# Fitting a nanobody to a mixed surface on ALG13

This site on ALG13, a UDP-N-acetylglucosamine transferase subunit from Aphidomorpha, sets greasy side chains beside acidic ones and glycine-rich backbone. A binder must cover the former without leaving buried polar groups short of partners.

All structures and outcomes here are computed rather than measured, with binding changes reflecting how a structure prediction model rates each variant's interface.

Target sequence: MSTKSVFVTVGTTKFDELITSVTEDCVLEALKRKGYTSMTIQIGNGTFIIKPSNIVKISSYKFKSDIGLDMRNSDLVISHGGAGSIMQALDYGKPLLVVVNEKLMNNHQYELAEKLYKEKYLYYTTCKNLCNILENSDFSLLNSIKIDNSHKICKQIEYFFNV

Starting nanobody: EVQLVESGGGVVQPGGSLRLSCAASGFTISNYFLYWYRQAAGIERELIAAIWLTGLTSYVDSVKGRFTISRDNSENTMYLQMNSLRAEDTGLYYCATFSGGSEELGPDYWGQGTLVTVSS

Numbering runs sequentially along each chain, not by an antibody scheme, and CDR1, CDR2 and CDR3 are the binder's variable loops. Each round is compared with the working design, initially the starting nanobody. Mutations carry forward only where stated.

## Round 1: Tyr59→His

Binder Tyr59, in CDR2, grazes target His151. How does Tyr59→His look for binding?

Result: Unremarkable, with predicted binding about unchanged. Histidine grazes the same residue, suggesting that neither ring contributes much.

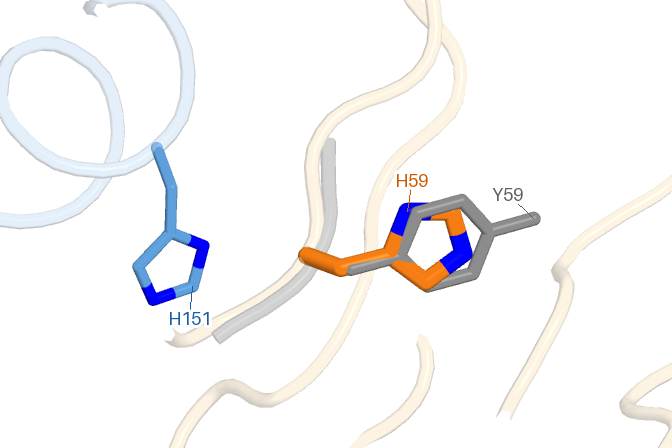
Tyr59→His beside target His151, with the old side chain gray, the new one orange and the target blue. Dashes in these pictures mark polar contacts in a single prediction; the text follows the consensus of the predictions, so the two can differ.

## Round 2: Glu103→Asp

Binder Glu103, in CDR3, rests against target Thr13. Suppose Glu103→Asp is introduced: what happens to binding?

Result: Probably little change, the model says. The shorter acid trades that contact for a hydrogen bond to target His80, while binder Tyr37 and Trp110 lose target Val163. Gains and losses may cancel.

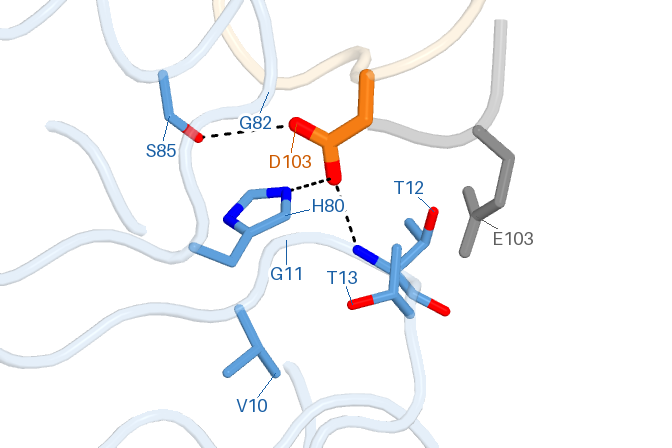
Glu103→Asp near target Thr12, Thr13 and His80, with the old binder laid onto the new pose.

## Round 3: Pro107→Ile

Binder Pro107, in CDR3, lies against target Phe161. After Pro107→Ile, does the nanobody bind more or less avidly?

Result: Apparently neither; modelled binding looks unchanged. Isoleucine finds no lasting contact and binder Tyr37 loses target Val163, so both original contacts seem dispensable.

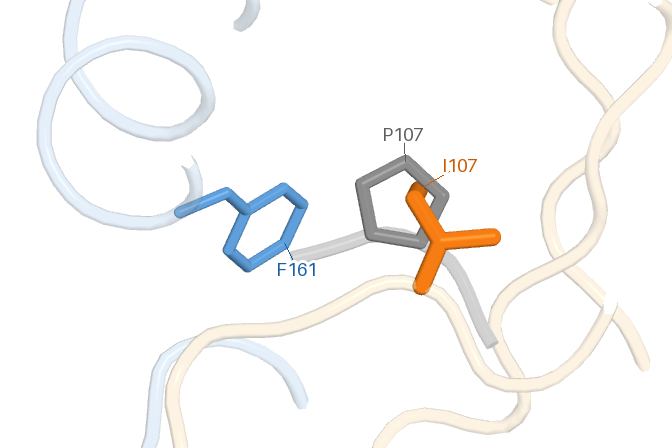
Pro107→Ile beside target Phe161.

## Round 4: Trp52→Val

Binder Trp52, in CDR2, spans target Met87, Asp91, Ile145, Ser150 and Cys154. How does Trp52→Val look?

Result: Very poor; predicted binding deteriorates sharply, and the model cannot place the binder reliably. Short, branched and nonpolar, valine may surrender the ring's packing while offering no polar bond in exchange.

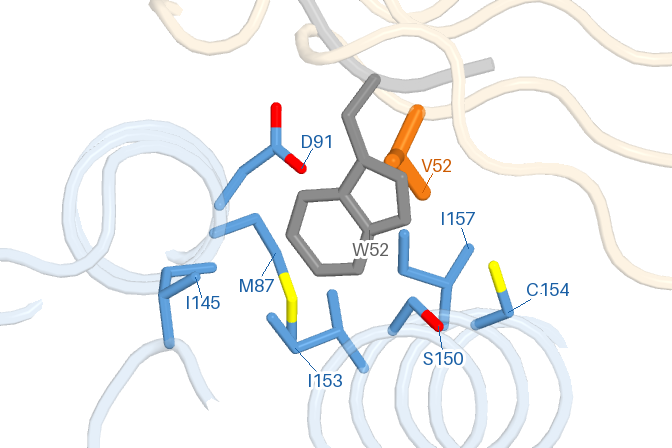
Trp52→Val among target Met87, Asp91, Ile145 and Cys154.

## Round 5: Thr54→Trp

Binder Thr54, in CDR2, hydrogen-bonds to target Asp91 through both backbone and side chain, and touches target Tyr92. Suppose Thr54→Trp is introduced: what happens?

Result: Binding is predicted to weaken greatly, and no dependable binding geometry emerges. Tryptophan removes the hydroxyl, and its bulk probably disturbs the backbone bond too.

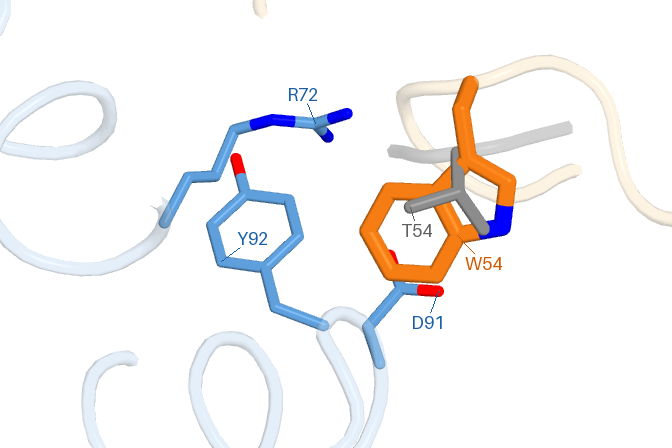
Thr54→Trp, laid onto the earlier pose, near target Arg72, Asp91 and Tyr92.

## Round 6: Ser58→Leu

Binder Ser58, in CDR2, hydrogen-bonds to target Ser150 and touches target His151. After Ser58→Leu, is binding more or less avid?

Result: Far less avid, the model suggests, with the binder's placement uncertain. Leucine's side chain cannot hydrogen-bond and may be too large for this spot.

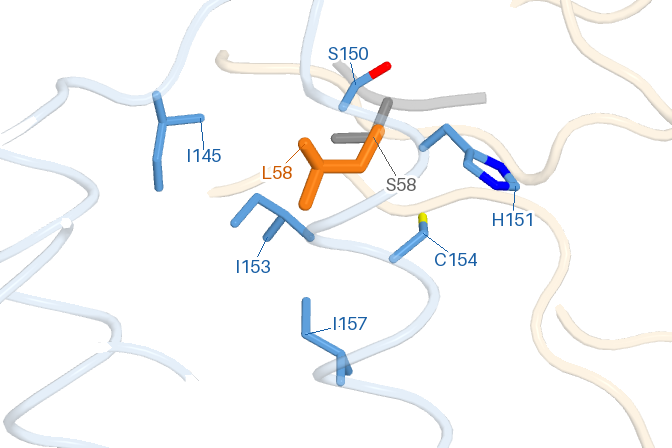
Ser58→Leu near target Ser150, His151 and Cys154.

## Round 7: Leu56→Phe and Glu103→Ala

Binder Leu56, in CDR2, meets target Ile145, Ile147 and Ser150, while binder Glu103 meets target Thr13. How do Leu56→Phe and Glu103→Ala look together?

Result: Very poor; computed binding falls steeply, leaving no trustworthy pose. The ring may crowd its neighbours, or alanine may deprive CDR3 of a useful polar group. The pair does not separate these possibilities.

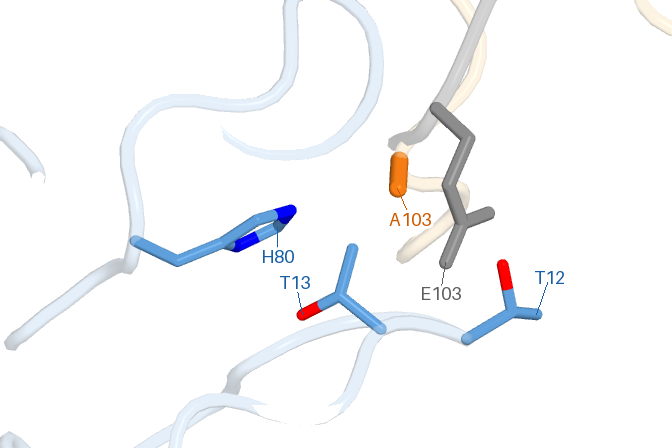
Glu103→Ala near target Thr12, Thr13 and His80.

## Round 8: Trp52→Phe

Binder Trp52 covers target Met87, Asp91, Ile145, Ser150 and Cys154. Suppose Trp52→Phe is introduced: what happens?

Result: Binding is expected to improve, and Phe52 enters the working design. It retains target Met87, Asp91 and Ile145. Elsewhere, binder Ser102 and Glu103 gain hydrogen bonds to the backbones of target Gly84 and Thr12, respectively. Binder Leu105 reaches target Ala83, while binder Tyr37 loses target Val163. The smaller ring may let CDR3 settle closer.

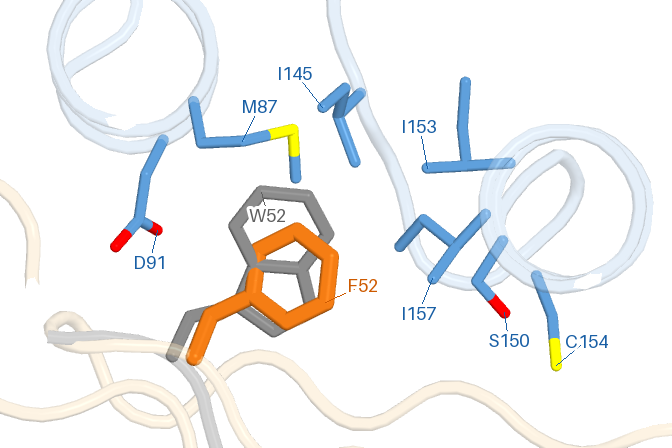
Trp52→Phe among target Met87, Asp91, Ile145 and Cys154.

## Round 9: Gly100→Asn and Pro107→Trp

In the binder's CDR3, Gly100 skims target Gly84, Ser85 and Gln88, and Pro107 meets target Phe161. After Gly100→Asn and Pro107→Trp, is binding more or less avid?

Result: Far less avid, by prediction. Neither new residue holds a contact, and the pose shifts. Binder Glu103 loses target Thr12 and Thr13, while binder Leu47 and Leu56 pick up target Lys155 and Lys146. Added bulk at either position may unseat CDR3.

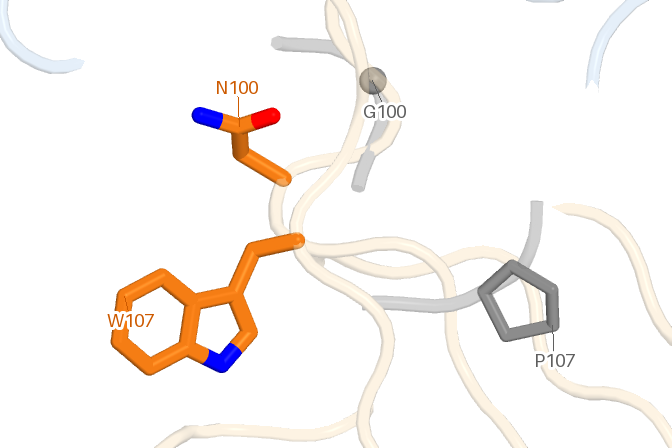
Gly100→Asn and Pro107→Trp, with the old binder laid onto the new pose and no target residue close enough to draw.

## Round 10: Ser58→Leu

With Phe52 in the binder, its Ser58 touches target Ser150 and hydrogen-bonds to that residue's backbone. How does Ser58→Leu look here?

Result: Very poor; modelled binding deteriorates severely, without a reliable pose. The same outcome in two backgrounds suggests a preference for a small, polar residue.

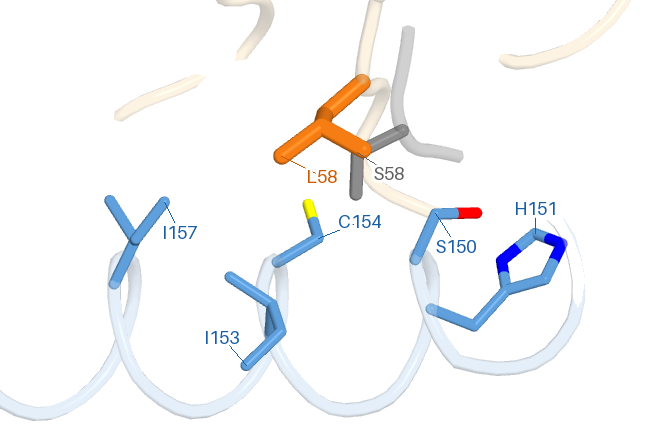
Ser58→Leu near target Ser150, Ile153 and Cys154.

## Round 11: Tyr35→Arg and Thr54→Tyr

Binder Tyr35, in CDR1, leans on target Phe161, while binder Thr54 bonds to target Asp91. Suppose Tyr35→Arg and Thr54→Tyr are introduced: what happens?

Result: Predicted binding weakens drastically, and the binder finds no convincing position. Placing a charge beside a nonpolar ring could be costly, as could replacing the acid's compact partner. Neither effect is isolated.

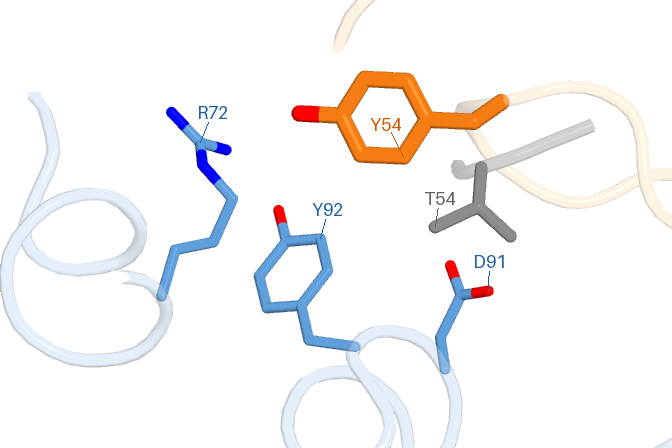
Thr54→Tyr, laid onto the earlier pose, near target Arg72, Asp91 and Tyr92.

## Round 12: Tyr35→Leu and Thr54→Leu

Binder Tyr35 meets target Phe161, and binder Thr54 meets target Asp91 and Tyr92. After Tyr35→Leu and Thr54→Leu, is binding more or less avid?

Result: Much less avid in the model, with the geometry unresolved. Losing threonine's hydrogen bond would fit every replacement tried there, although losing the aromatic ring may also matter.

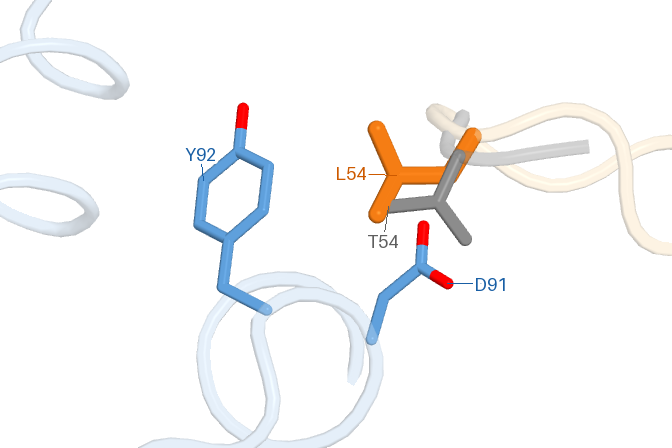
Thr54→Leu beside target Asp91 and Tyr92.

## Round 13: Gly100→Thr and Gly101→Asn

Binder Gly100 brushes target Gly84, Ser85 and Gln88, while its CDR3 neighbour Gly101 has no consistent partner. How do Gly100→Thr and Gly101→Asn look?

Result: Promising: predicted binding improves, and both join the working design. Thr100 forms a backbone-to-backbone hydrogen bond with target Ser85 and rests on target Gln88, while Asn101 grazes target Thr12. Binder Phe33 loses target Gln88, and binder Glu103 loses its bonds to target Thr12. Replacing flexible glycines may steady the loop, but neither mutation can be credited alone.

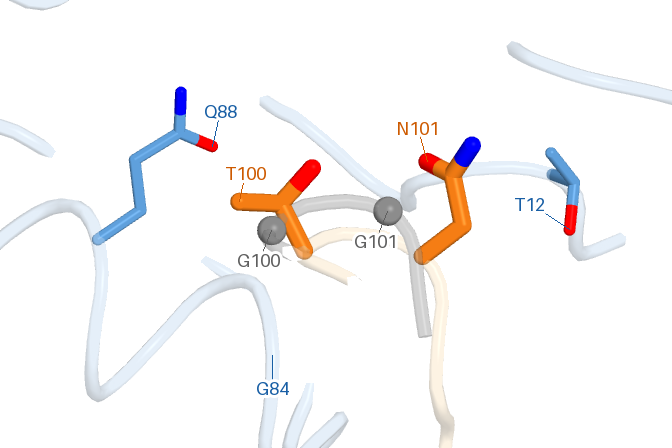
Gly100→Thr and Gly101→Asn near target Thr12, Gly84 and Gln88.

## Round 14: Phe33→Leu

Binder Phe33, in CDR1, presses against target Met87 and Asp91. Suppose Phe33→Leu is introduced: what happens?

Result: Binding is expected to weaken sharply, and no credible pose remains. Leucine is also hydrophobic, so the ring's flat shape and reach probably matter.

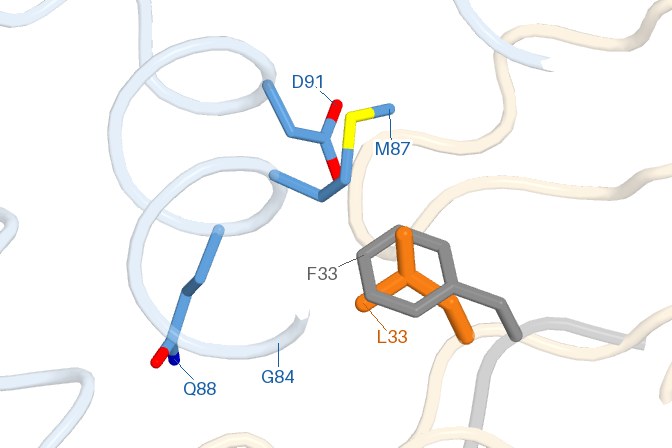
Phe33→Leu near target Met87, Gln88 and Asp91.

## Round 15: Leu105→Val

Binder Leu105, in CDR3, nestles among target Ala83, Leu112, Phe160 and Phe161. After Leu105→Val, is binding more or less avid?

Result: Apparently neither; computed binding is about level. Valine keeps only the two phenylalanines, which may provide enough nonpolar contact.

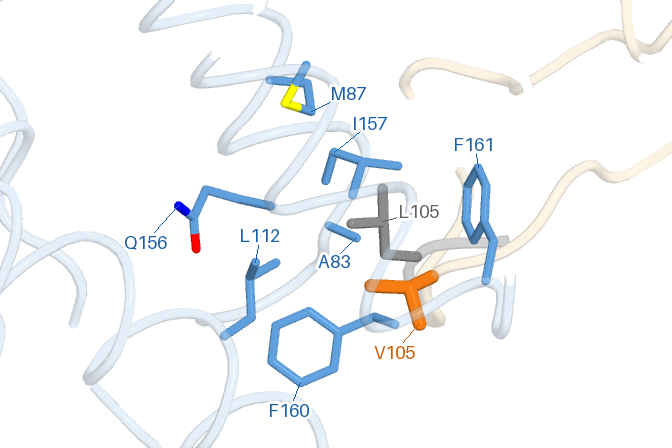
Leu105→Val among target Ala83, Leu112, Phe160 and Phe161.

## Round 16: Ser99→Tyr

Binder Ser99, in CDR3, makes only glancing contact with target Gly84. How does Ser99→Tyr look?

Result: Very poor; predicted binding drops steeply. Tyrosine makes the same slight contact. Binder Glu103 swaps its backbone bond to target Gln109 for a bond to target Thr12's backbone, and binder Leu105 loses target Phe161. The loop may be distorted, but these changes do not clearly explain so large a drop.

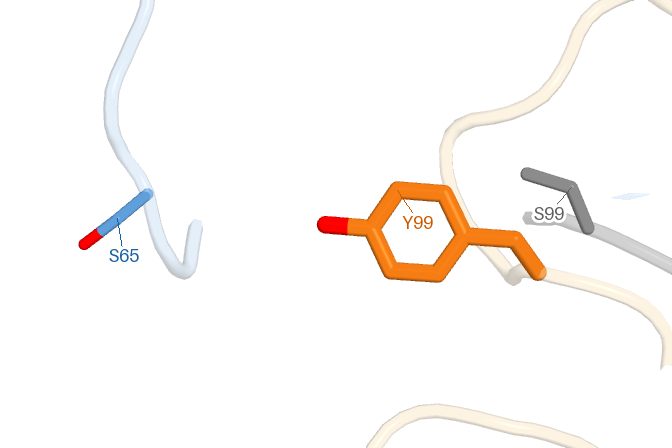
Ser99→Tyr near target Ser65.

## Round 17: Phe52→Ser

Binder Phe52 contacts target Met87, Asp91, Ile145 and Ile153. Suppose Phe52→Ser is introduced: what happens?

Result: Binding is predicted to improve, and Ser52 enters the working design. Serine hydrogen-bonds to target Asp91, and binder Glu104 gains a bond to target Asn106. Binder Leu47, Ser58 and Phe98 lose packing against target Cys154, Ser150 and Met87, respectively. Giving the acid another donor may outweigh the lost packing, a trade that valine cannot offer, although valine is tested only in the starting background.

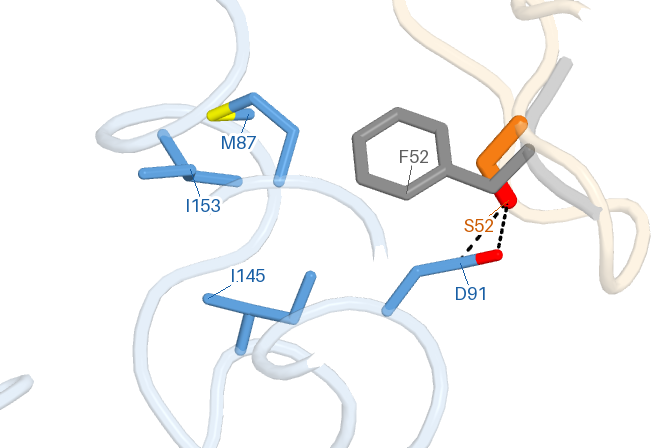
Phe52→Ser among target Met87, Asp91, Ile145 and Ile153.

## Round 18: Leu105→Gly

Binder Leu105 now lies against target Ala83 and Phe160. After Leu105→Gly, is binding more or less avid?

Result: Less avid, the model suggests. Glycine only skims target Ala83, Ile157 and Phe161, and the binder moves. Binder Ser58 gains a hydrogen bond to target His151 and binder Phe98 regains target Met87, but binder Glu104 loses target Asn106. Since valine is tolerated, this position probably needs at least a modest nonpolar side chain.

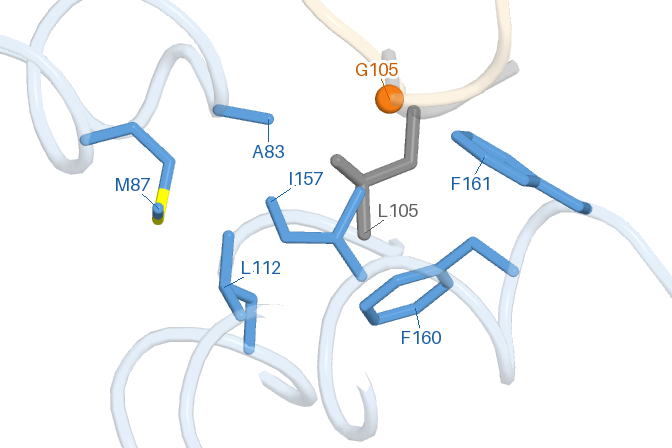
Leu105→Gly near target Ala83, Ile157, Phe160 and Phe161.

## The combination: Trp52→Ser, Gly100→Thr and Gly101→Asn

The working design from round 17 ranks best overall. Its predicted binding is far better than that of the starting nanobody, and its interface is modelled with confidence.

Final sequence: EVQLVESGGGVVQPGGSLRLSCAASGFTISNYFLYWYRQAAGIERELIAAISLTGLTSYVDSVKGRFTISRDNSENTMYLQMNSLRAEDTGLYYCATFSTNSEELGPDYWGQGTLVTVSS

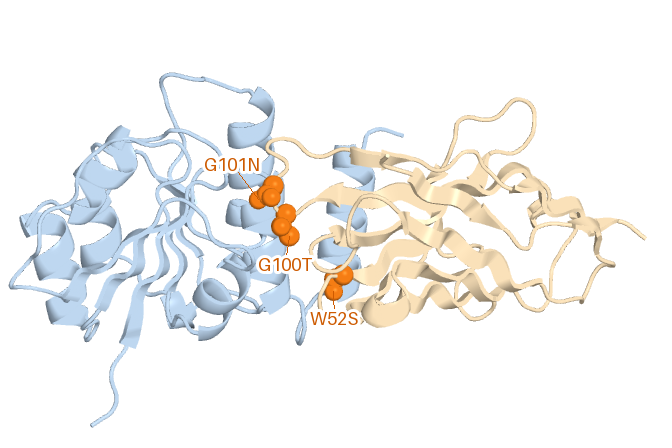
The whole final complex, with the target pale blue, the binder pale orange and side chains that differ from the start as orange spheres.

## What this target wants from a binder

The predictions favor compact hydrogen-bond donors around target Asp91, supplied by binder Ser52, Thr54 and the backbone of Leu53. Size alone is a poor guide at binder position 52: phenylalanine outranks tryptophan and serine outranks phenylalanine, yet valine fares badly.

They also favor a CDR3 that pairs backbone with backbone. Binder Thr100, Ser102 and Glu103 bond to target Ser85, Gly84 and Ala83, respectively, and the binder's Thr100 and Asn101 are supported as a pair.

For nonpolar contact, the model prefers an aromatic ring at binder position 33, against target Met87, and leucine or valine at binder position 105, against target Phe160. Binder Tyr35 and Leu56 cover target Phe161 and Ile145, though neither is tested alone. The binder tolerates His59, Asp103 and Ile107 without predicted gain.

In the binder, the predictions argue against bulky replacements for Thr54, Ser58 or Ser99, against removing the ring of Phe33, and against stripping Leu105 down to glycine.